# Antibody variants against a PRC-barrel protein

The target was a PRC-barrel domain-containing protein from Pseudonocardiales: MLFSEARRRDVVSTDTATRVARVDGFVVAAGPARVVLLRLGKVAGEGSLLSWEDLEGFGPDAATIADVSVIRTPHDEMEKRADSRELEIMGKRVITERGDELGNITDVDFDLDTGAVTTFLTRKEAIAADRLIGHGRYAVVVST

The starting antibody Fv was: VH: QITLKESGPTLVKPTQTLTLTCTFSGFSLETDGPGASWIRQPPGKALEWLASIGSFNIKDYNPSLKSRLTVTKDTSKNQVVLTMTNMDPVDTATYYCARDNGGLLDYWGQGTLVTVSS VL: DIQMTQSPSSLSTSVGDRVTITCRASQDINDYLAWYQQKPGKAPKLLIYDAKWLQSGVASRFSGSGSGTDFTFTISSLQPEDVATYFCQQLESDPATFGQGTKLEIK

Folding the sequences together gives this model.
Amino acid sequence: MLFSEARRRDVVSTDTATRVARVDGFVVAAGPARVVLLRLGKVAGEGSLLSWEDLEGFGPDAATIADVSVIRTPHDEMEKRADSRELEIMGKRVITERGDELGNITDVDFDLDTGAVTTFLTRKEAIAADRLIGHGRYAVVVST
Amino acid sequence: QITLKESGPTLVKPTQTLTLTCTFSGFSLETDGPGASWIRQPPGKALEWLASIGSFNIKDYNPSLKSRLTVTKDTSKNQVVLTMTNMDPVDTATYYCARDNGGLLDYWGQGTLVTVSS
Amino acid sequence: DIQMTQSPSSLSTSVGDRVTITCRASQDINDYLAWYQQKPGKAPKLLIYDAKWLQSGVASRFSGSGSGTDFTFTISSLQPEDVATYFCQQLESDPATFGQGTKLEIK
């Protein structure tokens, strides 16, 4: 599944069978490359962040949670950066450890069941996500 | 190829109820899947969102029109239906349906002009 | 409701020219903005989502930028087939609202 396809999916609370939010963004961590956090929009109540582990499922058409209590406000520096979109990798430059530019990320391929990230897509090439070393405000760094 | 088509009356008298049907082709509506929005455009005016129906038949309505609108999804017919009560000449517009992905309208029907007059 | 104000209301320019259209939101919508093209007698077509990302199959001469309240849509080199009305839509809050549109013509 591509990030561009998975974005904007409804988040449905299964305890009430109601839409409670929309998937607006993804936070990827290295070692291994995986989705760790969802940033949410149109949240019916409090909060903006959802841990991948708190999903009941990420289906082809909707993401599900048991109840709204798993949607939270930022409580550490990493989550504040996530909430401000600083850690979102769509559009970021990809550079190697040597400083070679490989282009900008146009999409990301991931596994809906596990959250594992497999591929970063650029205009020119597909980059294996197991090369991910890290990312910050301005770039994604991959191994040579 | 995903396509949507609006069907229903093109002429309605004031006070009557309008019923429009949106039929999907190339995409199967599912109970837990994406849905549709209804949007109208009066001649020479801006687009106005009316209603949406999405996953698990969750419905949203434009607050200014909510008392007049009902939207339903029939997955067995691959259709979404809009009902709008108490039609008035100011409701004369082209009515569109569109596939709704979190408010983003990625596929639109061709639209149907509905005229409200005596 | 969030009001969307487009500028200009109409624009006439030559093939090959750069076209710029702006959209202003009455309150902060972050980047939850889409741009649509509507050719005469046709349904709207999605061009740009999240203020800057091209929809699949959309030509690279189209682009968008901005965040917060001020947004810009650009055609880098106008083509004859780009004659249409262009409008923005905010997706931050319900009801989703649209700009009044910008009618683009060729001199």
């Amino acid at each position: 599944m591509l990030f561009s396809e998975a974005r904007r999916r409804d988040v449905v609370s299964t305890d009430t069978a109601t839409r409670v939010a929309r998937v607006d963004g993804f936070v990827v961590a290295a070692g291994p490359a995986r989705v760790v956090l969802l940033r949410l929009g149109k949240v019916a109540g409090e909060g903006s962040l959802l841990s991948w582990e708190d999903l009941e499922g990420f289906g082809p058409d909707a993401a599900t949670i048991a109840d709204v209590s798993v949607i939270r406000t930022p409580h550490d520096e990493m989550e504040k950066r996530a909430d401000s979109r600083e850690l979102e990798i769509m559009g970021k430059r990809v550079i190697t450890e040597r400083g070679d530019e490989l282009g900008n990320i146009t999409d990301v391929d991931f596994d809906l069941d596990t959250g594992a990230v497999t591929t970063f897509l650029t205009r020119k090439e597909a980059i294996a996500a197991d090369r991910l070393i890290g990312h910050g405000r301005y770039a994604v760094v991959v191994s040579t | 190829q995903i396509t949507l088509k609006e069907s229903g009356p093109t002429l309605v008298k004031p006070t009557q109820t309008l019923t429009l049907t949106c039929t999907f082709s190339g995409f199967s509506l599912e109970t837990d899947g994406p849905g549709a929005s209804w949007i109208r455009q009066p001649p020479g005016k801006a687009l106005e969102w009316l209603a949406s129906i999405g996953s698990f038949n969750i419905k949203d309505y434009n607050p200014s029109l909510k008392s007049r609108l009902t939207v339903t999804k029939d997955t067995s017919k691959n259709q979404v239906v809009l009902t709008m009560t108490n039609m008035d000449p100011v409701d004369t517009a082209t009515y569109y349906c569109a596939r709704d992905n979190g408010g983003l309208l990625d596929y639109w029907g061709q639209g149907t002009l509905v005229t409200v007059s005596s | 409701d969030i009001q969307m104000t487009q500028s200009p209301s109409s624009l006439s320019t030559s093939v090959g020219d750069r076209v710029t259209i702006t959209c202003r939101a009455s309150q902060d919508i972050n980047d939850y903005l889409a741009w649509y093209q509507q050719k005469p007698g046709k349904a709207p077509k999605l061009l740009i989502y999240d203020a800057k990302w091209l929809q699949s199959g959309v030509a690279s001469r189209f682009s968008g930028s901005g965040s917060g309240t001020d947004f810009t849509f650009t055609i880098s080199s106008l083509q004859p087939e780009d004659v249409a009305t262009y409008f923005c839509q905010q997706l931050e809050s319900d009801p989703a609202t649209f700009g009044q549109g910008t009618k683009l013509e060729i001199k």

The site was rich in arginine. The light chain met target R7, R8, R22 and R85, along with D24, M90 and G91. The heavy chain also reached target R8, plus V12, R19 and D61. Numbering is sequential along each chain and follows no antibody scheme.

Every structure and binding effect described here was a computational prediction, with nothing measured. Each variant was compared with the template, the best design up to that point.

## Variant 1: heavy-chain D32Y and G103E, light-chain Y49S

The heavy-chain mutations were D to Y at position 32, which had grazed target D61 and A62, and G to E at 103, which had no stable contact. Light-chain Y to S at 49 replaced a ring brushing target S4 and R8. Predicted affinity fell. The complex could not be modelled confidently, leaving the cause open.

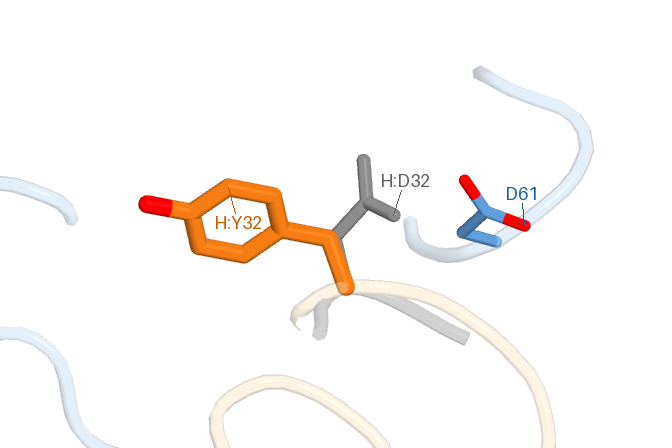
Heavy-chain D32Y is shown near target D61, with the old side chain gray, the new one orange and the target blue. Only one of the repeated predictions is pictured each time, with dashes for its possible hydrogen bonds; the description keeps to bonds found in a majority of the models.

## Variant 2: heavy-chain F56T, light-chain W53F and P95L

Heavy-chain F to T at position 56 removed a ring from target V12. The light chain took W to F at 53, which lay against target M90 and G91, and P to L at 95, which lacked a steady partner. This variant greatly outperformed the start in silico and became the template.

Light-chain F53 kept both contacts and added target T106. Heavy-chain T56 only brushed target D61, while heavy-chain N101 gained a backbone hydrogen bond to target R8. The smaller ring at 53 may have fitted better, but its contribution was not isolated.

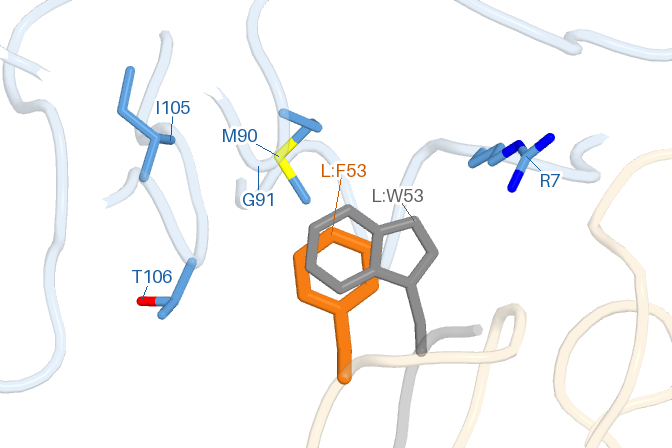
Light-chain W53F is shown with target M90, G91 and T106.

## Variant 3: light-chain Y32H and F53Y

Y to H at position 32 altered a light-chain ring that contacted target R7, R8, R22 and D24, hydrogen-bonding to R7 and D24. F to Y at 53 added a hydroxyl beside target M90, G91 and T106. The pair was predicted to be very damaging. No reliable structure emerged, though histidine plausibly offered the arginines too little surface.

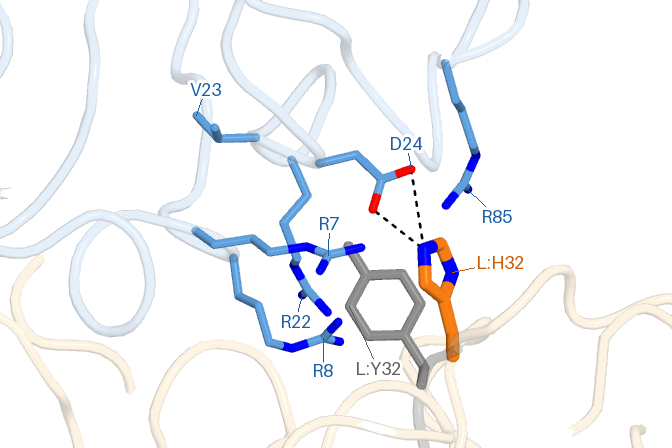
Light-chain Y32H is shown among target R7, R8, R22 and D24.

## Variant 4: heavy-chain S55K, light-chain F53Y

Heavy-chain S to K at position 55 replaced a hydrogen-bond partner of target D61, alongside light-chain F to Y at 53, on the target's M90 patch. By the model, binding became far less likely, and the antibody's placement was uncertain. Tyrosine at 53 had now featured in two large losses, although never alone.

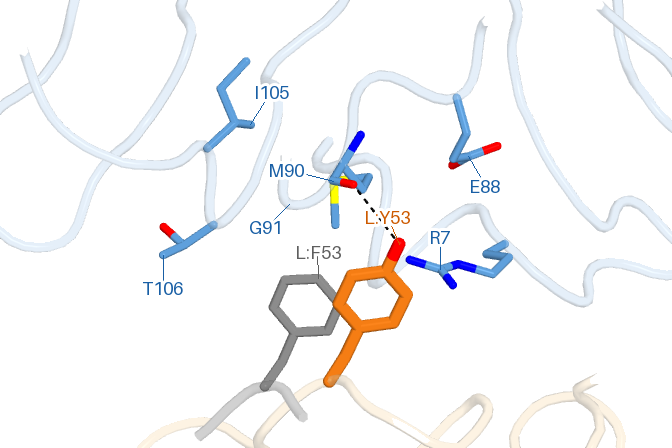
Light-chain F53Y appears beside target M90, G91 and T106.

## Variant 5: heavy-chain I58K, light-chain E92Q

Heavy-chain I to K at position 58 changed a residue skimming target D10 and R19. Light-chain E to Q at 92 neutralized one that salt-bridged target R22 and made backbone hydrogen bonds to R22 and K42. Predicted affinity fell steeply. There was no dependable geometry, but losing an acid and adding a base probably suited these arginines poorly.

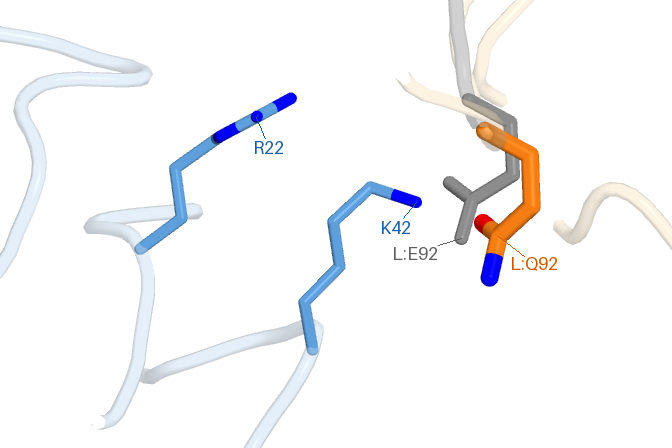
Light-chain E92Q is shown with target R22 and K42.

## Variant 6: light-chain Y32D, F53L and L91Y

The light chain took Y to D at position 32, amid target R7, R8, R22 and D24; F to L at 53, on the target's M90 patch; and L to Y at 91, loosely touching target R8 and R22. The variant badly underperformed in silico and could not be placed with confidence. Losing two well-packed rings was a possible cause.

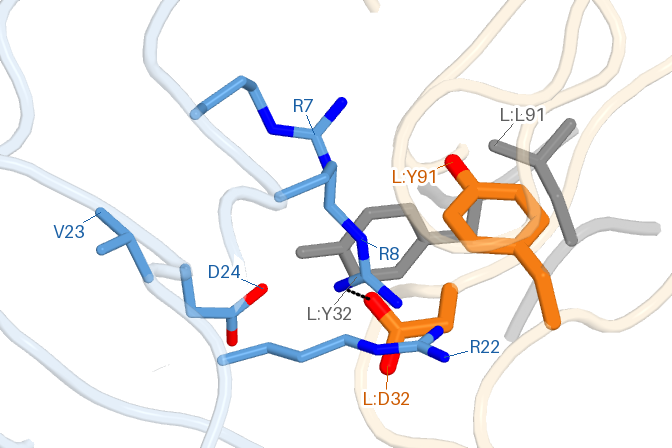
Light-chain Y32D and L91Y appear with target R7, R8, R22 and D24.

## Variant 7: heavy-chain T56F, light-chain N30R and L91F

Heavy-chain T to F at position 56 replaced a faint contact with target D61. The light chain took N to R at 30, which had hydrogen-bonded to target R85, and L to F at 91, which had grazed target R8 and R22. The set was predicted to be tolerated, without gain, so the template stayed.

Heavy-chain F56 rested on target V12, and light-chain F91 on target R8. Light-chain R30 paired with target D24 but approached the like-charged R85, and light-chain E92 lost its bonds to target R22. Gains and losses may have cancelled.

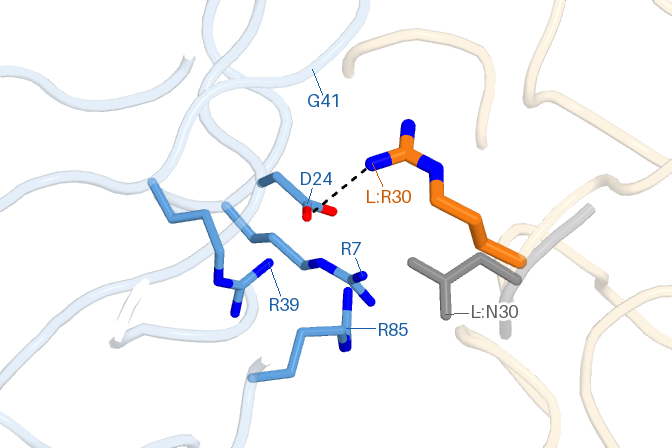
Light-chain N30R is shown near target D24 and R85.

## Variant 8: heavy-chain D106K, light-chain Y32W

Heavy-chain D to K at position 106 reversed a charge with no regular target partner. Light-chain Y to W at 32 enlarged the ring among target R7, R8, R22 and D24. Predicted affinity rose, and both mutations entered the template.

The tryptophan kept that packing without tyrosine's hydrogen bonds. Heavy-chain K106 formed a salt bridge with target E5, and heavy-chain N101 traded a hydrogen bond to target R9 for one to the E5 backbone. A broad aromatic face suits arginine, so the ring, the new charge pair or both could have helped.

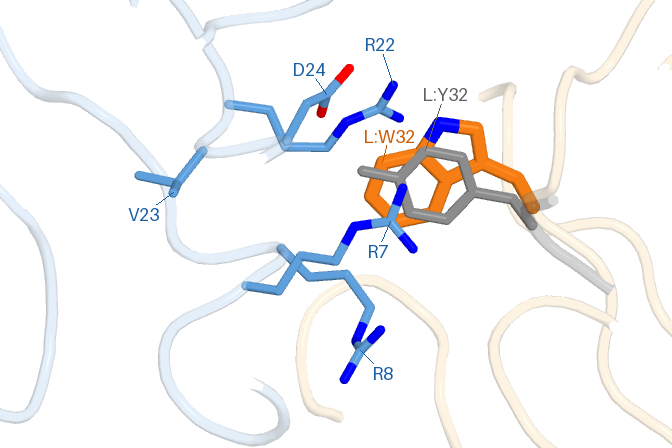
Light-chain Y32W is shown among target R7, R8, R22 and D24.

## Variant 9: light-chain W32Y and S93Q

W to Y at position 32 restored the earlier light-chain ring in the target's arginine cluster, while S to Q at 93 lengthened a residue just reaching target K42. Together they were predicted to be very harmful.

The tyrosine regained its hydrogen bonds, the glutamine stayed marginal, and heavy-chain I58 lost its packing against target R19. This was consistent with a preference for tryptophan, though the contacts hardly explained so large a drop.

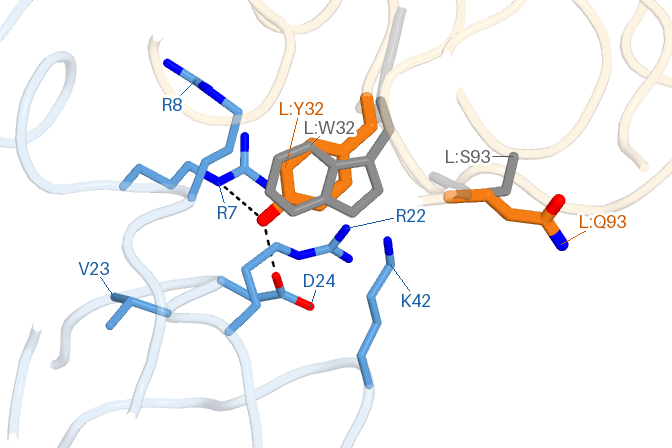
Light-chain W32Y and S93Q appear with target R7, R8, R22, D24 and K42.

## Variant 10: heavy-chain L104F, light-chain D50P and L91I

Heavy-chain L to F at position 104 enlarged a residue lying against target R8. The light chain took D to P at 50, which had salt-bridged target R7 and R8, and L to I at 91, which had grazed target R22. The model made this variant much less likely to bind and gave no trustworthy arrangement. Removing the acid was a plausible cause, as was proline's backbone constraint.

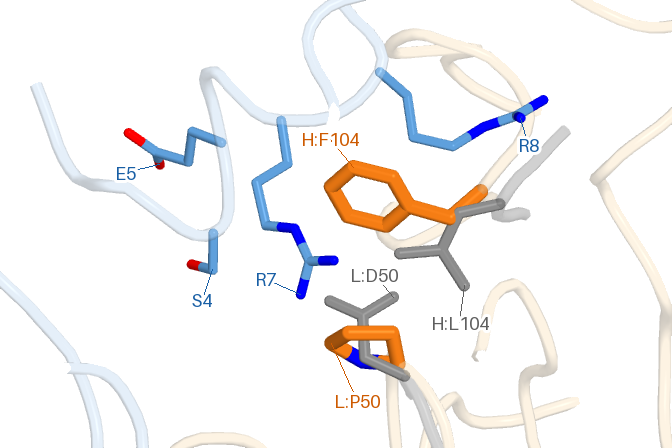
Light-chain D50P and heavy-chain L104F are shown with target R7 and R8.

## Variant 11: heavy-chain T56F and D100S

T to F at position 56 replaced a heavy-chain residue in slight contact with target D10, V12 and A62. D to S at 100 removed an acid with no lasting target contact. The combination was predicted to be advantageous and became the template.

Heavy-chain F56 settled on target V12. Heavy-chain S100 brushed target D61 and heavy-chain P34 packed against it, although heavy-chain N101 lost its backbone bond to target R8. Removing a negative charge near target D61 may have mattered, since phenylalanine at 56 had not consistently accompanied gains.

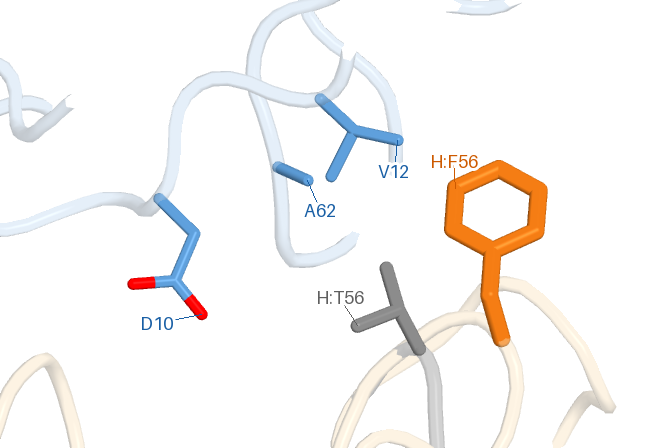
Heavy-chain T56F is shown with target D10, V12 and A62.

## Variant 12: heavy-chain N101E, light-chain D31Y

Heavy-chain N to E at position 101 replaced a hydrogen-bond partner of the target E5 backbone. Light-chain D to Y at 31 removed a salt bridge to target R7. Predicted affinity fell sharply.

The glutamate scarcely reached target E5, and the tyrosine hydrogen-bonded to target R39. Target R8 lost its salt bridge with light-chain D50 and its packing with heavy-chain L104. Poorer charge pairing probably outweighed the new bonds.

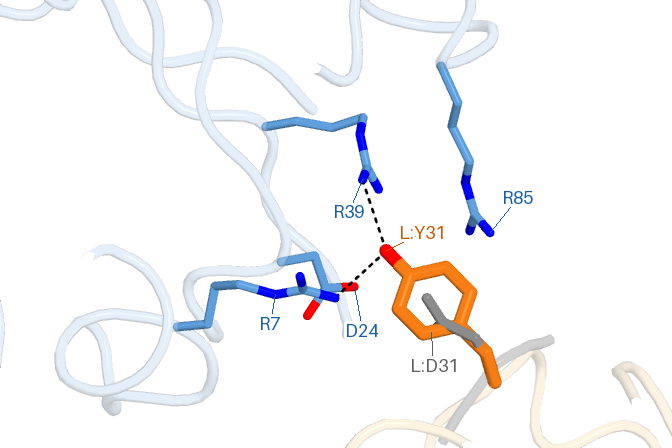
Light-chain D31Y appears with target R7, D24, R39 and R85.

## Variant 13: heavy-chain I58L, light-chain Y49H

Heavy-chain I to L at position 58 and light-chain Y to H at 49 changed residues resting on target R19 and S4, respectively. The variant underperformed in silico. Both contacts became tenuous, and heavy-chain P34 no longer packed against target D61, suggesting that shape mattered even in conservative substitutions.

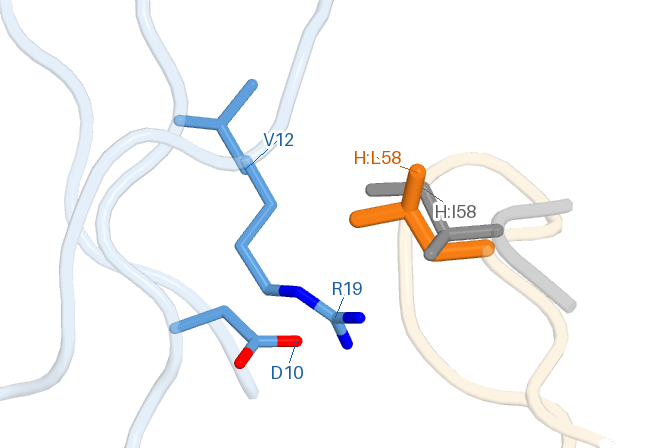
Heavy-chain I58L is shown with target D10, V12 and R19.

## Variant 14: heavy-chain G102W and L104E, light-chain D31Y

The heavy chain took G to W at position 102 and L to E at 104, which had touched target R8 lightly and closely, respectively. Light-chain D to Y at 31 again removed a bridge to target R7. The set was predicted to be severely damaging.

The tryptophan spread over target S4, E5, R7 and R8, the glutamate paired with R7, and the tyrosine bonded to R39. However, light-chain W32 lost its packing on target R22, and light-chain D50 its bridge to target R8. The new contacts apparently displaced more valuable ones.

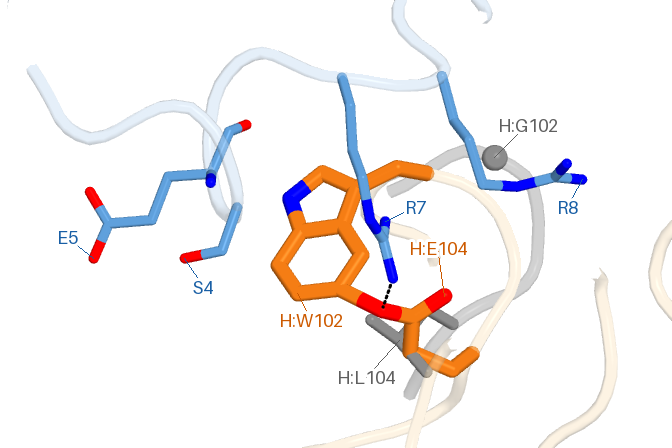
Heavy-chain G102W and L104E appear with target S4, E5, R7 and R8.

## Variant 15: heavy-chain F56M, light-chain D50F

Heavy-chain F to M at position 56 changed the ring on target V12, and light-chain D to F at 50 replaced the acid bridging target R7 and R8. Binding was far less likely, by the model.

The methionine contacted target V12 and A17, and the phenylalanine target S4 and R7. Heavy-chain L104 lost its packing on target R8, and light-chain D94 its bridge to target K42. Nonpolar contact seemed a poor substitute for charge pairing.

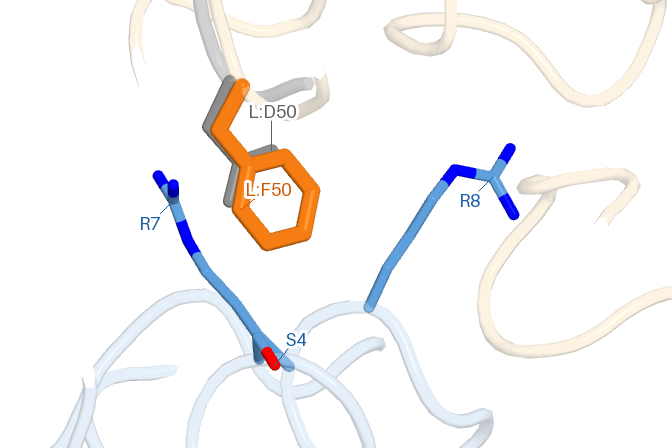
Light-chain D50F is shown with target S4, R7 and R8.

## Variant 16: heavy-chain D60E and N101S, light-chain W32D

The heavy-chain mutations were D to E at position 60, salt-bridged to target R19, and N to S at 101, bonded to the target E5 backbone. Light-chain W to D at 32 removed the ring from the target's arginine cluster. The variant underperformed by a wide margin in silico.

The glutamate kept its bridge, but the serine made only glancing contacts. The aspartate paired with target R7, R8 and R22, yet sat near the like-charged D24, while light-chain E92 lost its bonds to target R22. Repulsion and lost packing may have outweighed the added bridges.

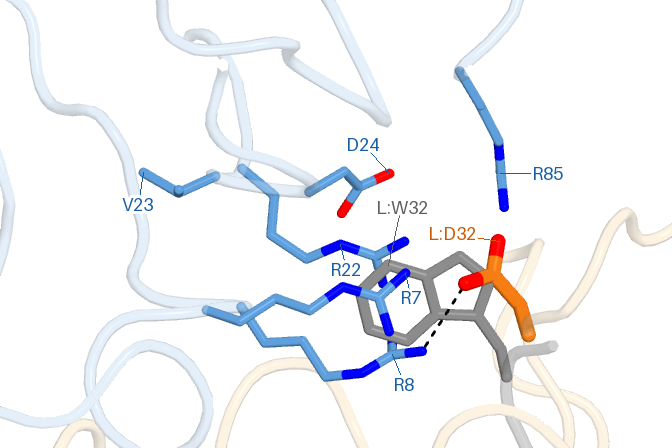
Light-chain W32D is shown among target R7, R8, R22 and D24.

## The resulting design

Variant 11 was the best overall and far outperformed the start in silico. It carried heavy-chain S100 and K106 and light-chain W32, F53 and L95, with heavy-chain position 56 back at its original F.

Its sequence was: VH: QITLKESGPTLVKPTQTLTLTCTFSGFSLETDGPGASWIRQPPGKALEWLASIGSFNIKDYNPSLKSRLTVTKDTSKNQVVLTMTNMDPVDTATYYCARSNGGLLKYWGQGTLVTVSS VL: DIQMTQSPSSLSTSVGDRVTITCRASQDINDWLAWYQQKPGKAPKLLIYDAKFLQSGVASRFSGSGSGTDFTFTISSLQPEDVATYFCQQLESDLATFGQGTKLEIK

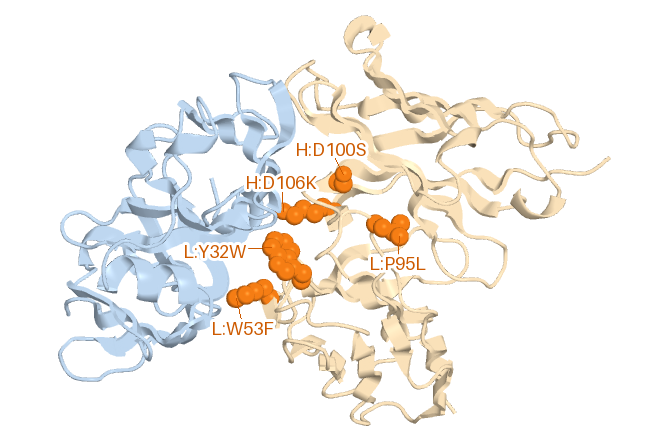
The final complex shows the target in pale blue, the antibody in pale orange and side chains differing from the start as orange spheres.

## What the predictions favored

Because mutations always came in groups, preferences at single positions remained inferences. The predictions favored a broad aromatic at light-chain 32, against target R7, R8, R22 and D24, with acids around it. Light-chain D31 paired with target R7, D50 with R7 and R8, E92 with R22, and D94 with R19 and K42. Heavy-chain D60 also bridged target R19.

Nonpolar packing came from light-chain F53 on target M90, G91 and T106, and from heavy-chain F56, I58 and L104 on target V12, R19 and R8, respectively. Light-chain Y49 covered target S4. Small, neutral heavy-chain residues appeared to suit the target's acids: P34 and S55 at target D61, and N101 at the target E5 backbone.

The predictions disfavored variants that removed the light-chain acids at 31, 50 or 92, shrank the light-chain ring at 32, or put lysine at heavy-chain 55 or 58. Extra contacts brought no predicted benefit when they cost the existing salt bridges to target R7, R8 and R22.